The target is a peptidase M48 domain-containing protein from Saprospiraceae.

Target sequence: MRFYIGIILFLNGALSYGQEMSMLRQLDSLYYSSKLDSLERLYGTHKEIPHEYRLAVLVSLSFYPELIQTPITFKYRNISTSMNSRPQLLSMISLDPQKRKYVVRINKLHQNGFINLQKVPFNALVGLIGHELSHIVDYESKADIEIVLRALSYLNIRTKTIFEKSIDKKTIQHGLGWCLFDWSTYVLNQSGASMDYKAFKKRVYLEPIEIQEKILYYFLTASNAIPQDHH

Starting binder: MSEATKEAGKELEKLAYRLTKKKTVPQPEKYIAVAEELIAMQKASYKESGGEKSIGAVIYLLEKVLDAIKEVKAIQKAEDAAQ

Modelled complex:
Amino acid sequence: MRFYIGIILFLNGALSYGQEMSMLRQLDSLYYSSKLDSLERLYGTHKEIPHEYRLAVLVSLSFYPELIQTPITFKYRNISTSMNSRPQLLSMISLDPQKRKYVVRINKLHQNGFINLQKVPFNALVGLIGHELSHIVDYESKADIEIVLRALSYLNIRTKTIFEKSIDKKTIQHGLGWCLFDWSTYVLNQSGASMDYKAFKKRVYLEPIEIQEKILYYFLTASNAIPQDHH
Amino acid sequence: MSEATKEAGKELEKLAYRLTKKKTVPQPEKYIAVAEELIAMQKASYKESGGEKSIGAVIYLLEKVLDAIKEVKAIQKAEDAAQ
């Protein structure tokens, strides 16, 4: 306990390499709400965002400067998870260029063991969205054929587990570790999700304690890429 | 393996075929290595599962995509030799 607190305070106080560590325990939604127009101007380009999730999406995007120009559409769909993200197949099939577009699907289903995303706390929701944005970062590093190879490997849950845990690590590296911790804690301990869904989440994703350990690891070994103006 | 999963695999195979046929795969050696690494992971998983058929199907699909990439490499090599 004291060791981790001391390391966090040291890194924040040192302002290493002229960058501020933004691995805050909580993001202040009132602060970001007051900045909504600025966030839209800085991070909303080429994004289609439903009104209900605008603040959480823009705050999450602010941790992903590499996605500023990336076309992303957030839309509601009936899916088996809370969210997923994918390249739009039409933009790949046309073979029209190196300009991929992405869709993040937000589950419409709120009943019978599904999580109502409108009731999820702000930081947990930002963590979930960040996980999906990390998938898009991963897709951006890959040629189209690599994406197909990865998608085929996802049909085996054992390799899906390896890849999804690497996405969680990427989310932590972008500064959303505590948000991701809050999401995982919410799903496992606070949500009305079905027992099967909770078992799936425990198998495939980092559990809260694992996220905590990775937050410390990345502070100690960190990349100094810190998202701007986080509180 | 569910019918939805089998259909997803077929759609991904069709997409891989289109990608390899309609444009040159740049640096095919890189993607051969990526495919071989993923196949090795599946083969290890296959052994650990005691030969689960669903994992065998994944290996088959990955090997078909690998063969398509190797065909592109062979075509590129032949075209380069003709220059």

Every structure and outcome described here is computed by a model, not measured in an assay.

## Mutant 1: L15Y

L15, on the binder's first helix, rests against target V148. Its substitution by tyrosine is predicted to be neutral, and the starting design remains the running best. Y15 keeps that contact, reaches target D144 and I145, and hydrogen-bonds to the I145 backbone. Binder V34 gains target L149, but binder L12 loses target A151 and binder L19 loses target D144, so gains and losses may cancel.

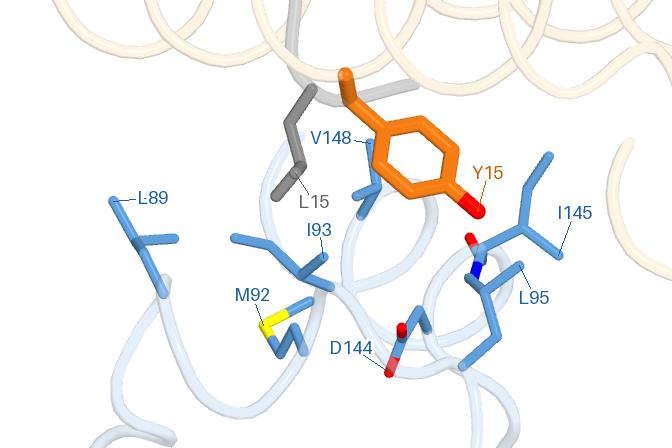
L15Y near target D144, I145 and V148, with the old side chain in gray, the new one in orange and target residues in blue. Here and below, any dashes link polar atoms that lie close in one sampled model; some don't hold up in repeat predictions, and the text doesn't count them.

## Mutant 2: R18S, V34R, V58S

Binder V58 packs against target L155, whereas R18 only grazes target I93 and L95, and V34 grazes target E146 and L149. The mutant is much less likely to bind, by the model, and is dropped. No reliable complex emerges. Losing the nonpolar contact at 58 or placing a large charged group near target L149 could be responsible.

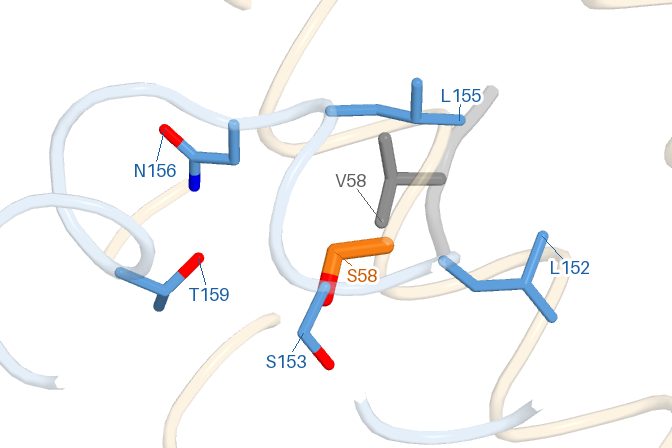
V58S, overlaid on the earlier pose, near target L152, L155 and N156.

## Mutant 3: S49R, E52Q

S49, on the binder's second helix, and E52, in the following loop, both lightly touch target R158. Their substitution is predicted to be strongly deleterious and is not kept. The binding mode becomes uncertain, possibly because adding a positive charge and removing a negative one beside an arginine creates repulsion.

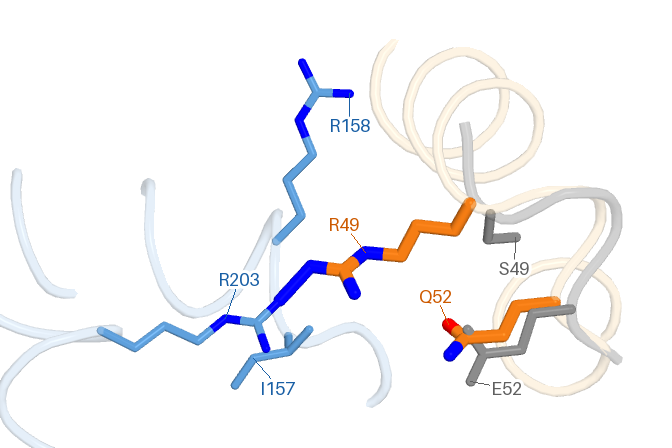
S49R and E52Q with target I157, R158 and R203.

## Mutant 4: M41Y

Binder M41 extends from the second helix to target T159, I162 and F163. Tyrosine here makes predicted binding far less likely, so methionine stays. The model cannot place this mutant with confidence. A flexible methionine may follow this surface in a way that a rigid, bulky ring cannot.

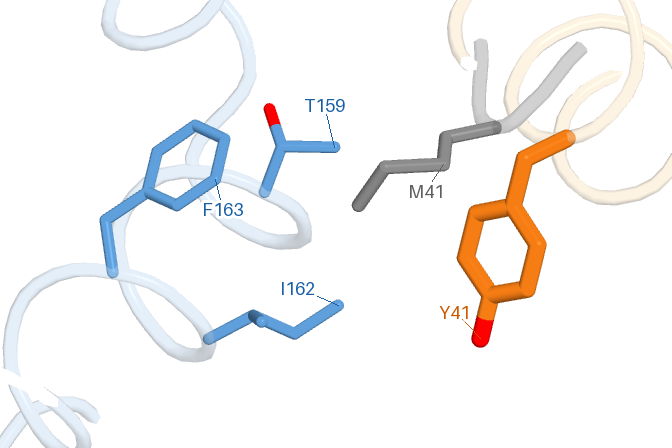
M41Y, overlaid on the earlier pose, beside target T159, I162 and F163.

## Mutant 5: L62F

On the binder's third helix, L62 lies against target L149 and L152. Phenylalanine is predicted to be strongly deleterious, leaving the running best unchanged. There is no dependable structure to inspect, but both residues are hydrophobic, which suggests that the ring fits poorly among the existing side chains.

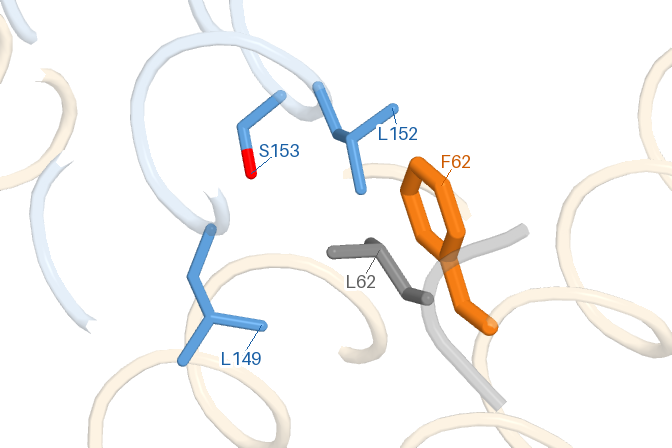
L62F, overlaid on the earlier pose, with target L149, L152 and S153.

## Mutant 6: K10E, L38I, Q42N

On the binder's second helix, L38 contacts target L149 and F163, and Q42 hydrogen-bonds to target N156 and T159. Binder K10 has no stable partner on the target. By the model, this mutant is far less likely to bind, and it is set aside. Its placement is unresolved. Asparagine may be too short for the hydrogen bonds, or isoleucine's branching may disturb packing, but neither effect is isolated.

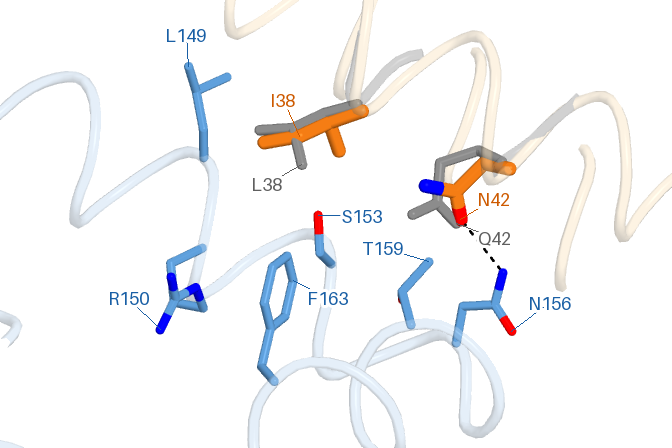
L38I and Q42N facing target L149, N156, T159 and F163.

## Mutant 7: I55L, V58S

Binder I55 and V58, a turn apart on the third helix, touch target N156 and L155 respectively. The predicted effect is strongly deleterious, and both substitutions are discarded. Again a mutant carrying V58S yields no convincing complex. This is consistent with a need for a nonpolar residue at 58, although I55L may contribute.

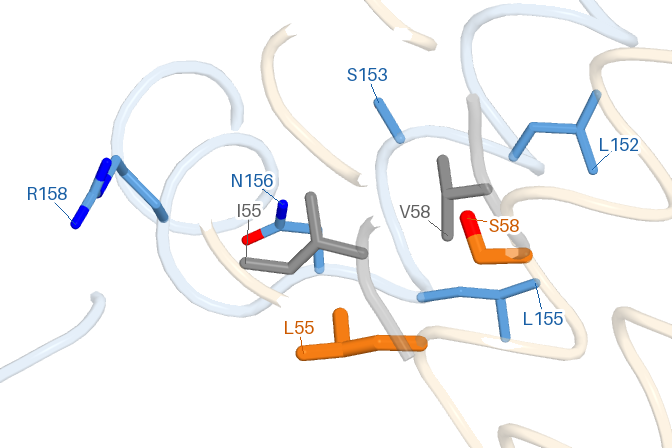
I55L and V58S near target L152, L155 and N156.

## Mutant 8: L12A, L19I, L62F

On the binder's first helix, L12 contacts target A151 and L152, and L19 contacts target L95, D144 and I145. Binder L62 meets target L149 and L152. The combination is predicted to be neutral and is not adopted. F62 keeps both partners and adds target S153, while A12 retains only L152 and I19 only I145. Binder I69 loses target I145. Since L62F alone fares badly, its companions appear to compensate, perhaps because the small A12 makes room near target L152.

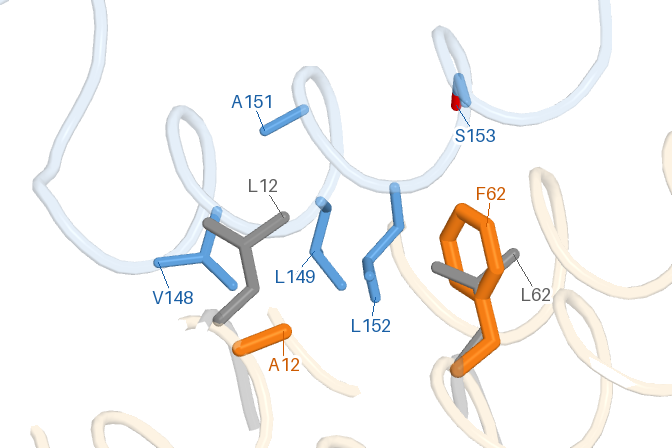
L12A and L62F around target L149, A151, L152 and S153.

## Mutant 9: K22N, K23A, K70Q

Binder K22, at the end of the first helix, brushes target L95, while K23 and K70 make no consistent contact. The model finds binding about as likely as before, and the running best stands. N22 and A23 both graze target L95, binder V34 gains target L149, and binder M41 loses target I162. These lysines seem to contribute little here.

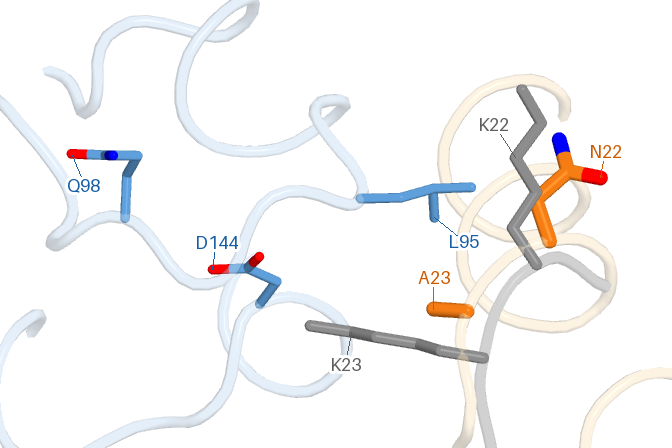
K22N and K23A near target L95, Q98 and D144.

## Mutant 10: A44E

A44 sits on the binder's second helix without a lasting contact to the target. Glutamate is predicted to be beneficial, and this mutant becomes the running best. E44 makes no steady contact either, so the contacts do not explain the gain.

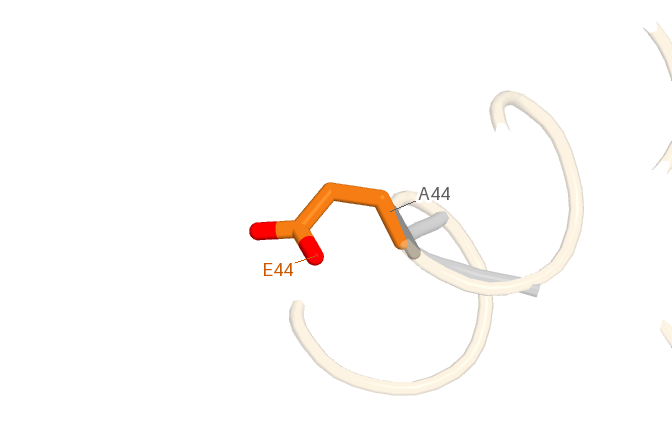
A44E, with no target residue close enough to draw.

## Mutant 11: A8V, L38T, L62F

Binder L38 and L62 share target L149 and also touch target F163 and L152 respectively, whereas binder A8 has no regular contact. Against the new running best, the mutant is predicted to be strongly deleterious and is dropped. No trustworthy pose results. The smaller, more polar threonine may underfill position 38, and F62 lacks the companions it has in mutant 8.

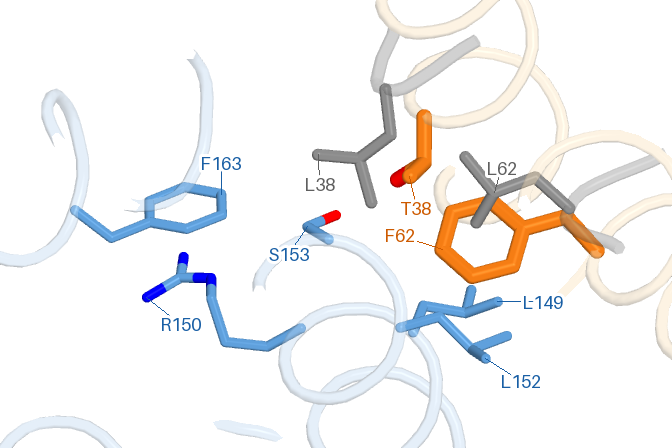
L38T and L62F with target L149, L152 and F163.

## Mutant 12: K22N, L38A

Binder K22 skims target I93 and L95, and binder L38 bridges target L149 and F163. Modelled binding becomes much less likely, so neither substitution is retained. The binder finds no well-defined position. Because K22N is tolerated in mutant 9, the loss of leucine's hydrophobic bulk is the likelier cause.

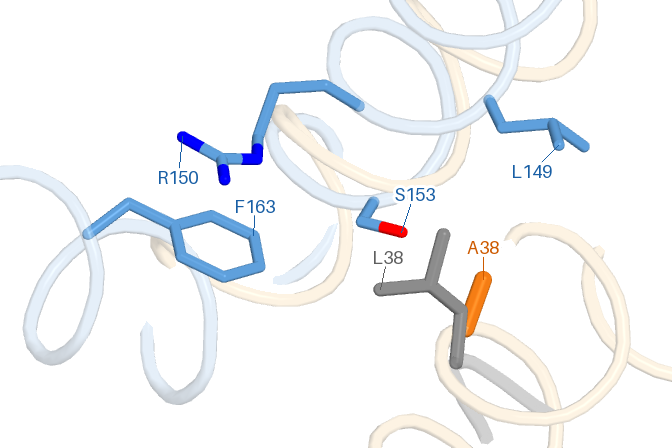
L38A, overlaid on the earlier pose, beside target L149 and F163.

## Mutant 13: G9A, E11K, V58I

Binder G9 lies just within reach of target L152 and L155, binder E11 has no steady contact, and binder V58 rests on target L155. Together the substitutions are predicted to be beneficial, and all three join A44E in the running best. I58 now contacts target N156 as well as L155, while A9 and K11 gain no partners. The larger side chain may pack better, and alanine may stabilize the first helix, but the credit cannot be divided.

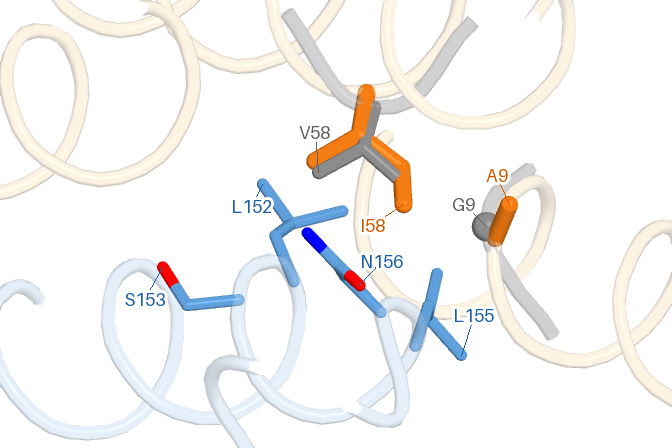
G9A and V58I near target L152, L155 and N156.

## Mutant 14: A35L

A35, on the binder's second helix, sits against target L149. With leucine here the design is far less likely to bind, by the model, and alanine is kept. No clear binding mode remains, suggesting that the helix approaches the target too closely to accommodate the extra bulk.

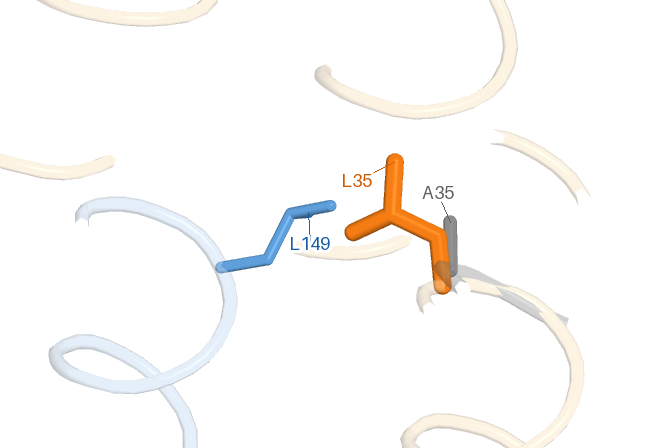
A35L, overlaid on the earlier pose, next to target L149.

## Mutant 15: P26K, K73Y

Neither binder P26, in the loop after the first helix, nor K73, on the third helix, touches the target consistently. The model makes this mutant more likely to bind, and it becomes the running best. The new residues also lack steady contacts, leaving the gain unexplained. An effect on the binder's own conformation is possible.

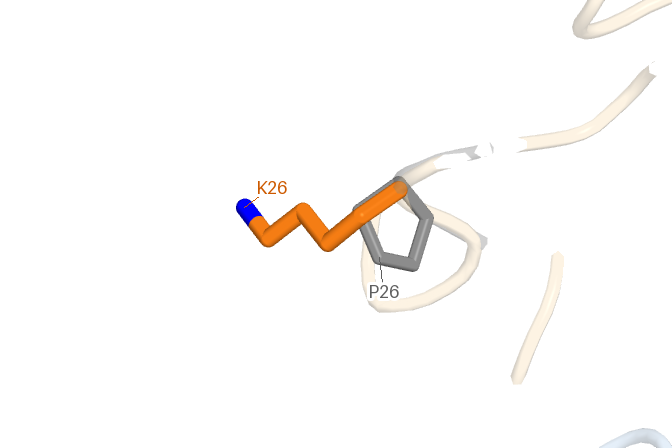
P26K, with no target residue near enough to show.

## Mutant 16: A4K, K22N, K23S

In the running best, binder A4 and K22 on the first helix and K23 in the adjoining loop have no persistent target contacts. Their substitution is predicted to be strongly deleterious and is not carried forward. Yet N22 now packs against target L95 and S23 against target I145, while K4 makes no steady contact. These added contacts do not account for the decline.

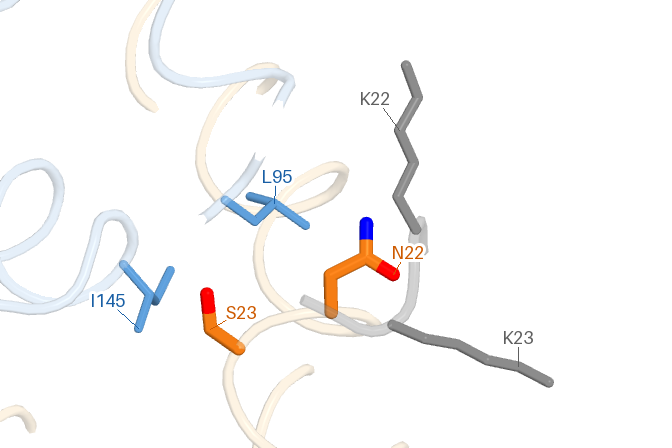
K22N and K23S near target L95 and I145, with the old binder overlaid on the new pose.

## The final design and what the predictions favor

The best design overall is mutant 15, which carries G9A, E11K, P26K, A44E, V58I and K73Y. By the model, it is far more likely to bind than the starting design, and its interface is confidently predicted.

Final binder: MSEATKEAAKKLEKLAYRLTKKKTVKQPEKYIAVAEELIAMQKESYKESGGEKSIGAIIYLLEKVLDAIKEVYAIQKAEDAAQ

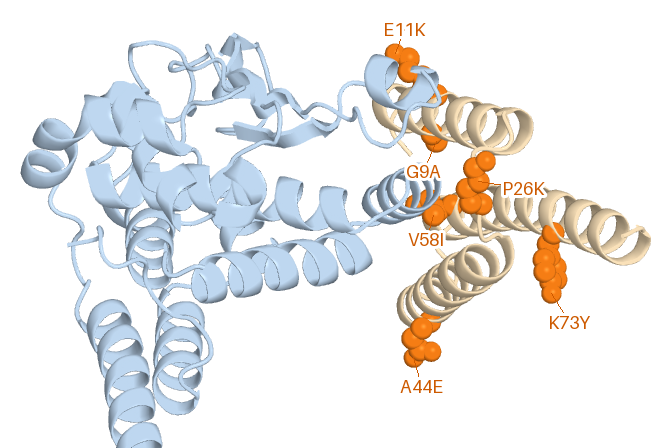
The final complex, with the target in pale blue, the binder in pale orange and the side chains that differ from the start as orange spheres.

The predictions favor a largely hydrophobic binder face along target I145, V148, L149, L152 and L155. Binder A35, L38, L62 and V65 surround target L149, while binder L12 and L15 cover target V148, and binder L19, V25, Y31 and I69 gather around target I145. At the other end, binder M41 meets target T159, I162 and F163. Polar contacts complete the site: binder Q42 and S45 hydrogen-bond to target N156, Q42 also bonds to target T159, and binder E52 forms a salt bridge with target R158.

On the binder, the favored pattern is a small residue at 35, leucine at 38, flexible methionine at 41, glutamine at 42, a branched nonpolar residue at 58 and leucine at 62, although the evidence for 38, 42 and 58 comes only from combined substitutions. The predictions argue against extra bulk at 35, tyrosine at 41 and phenylalanine at 62 without compensating changes. More tentatively, they also disfavor small or polar residues at 38 and 58, and added positive charge near target R158.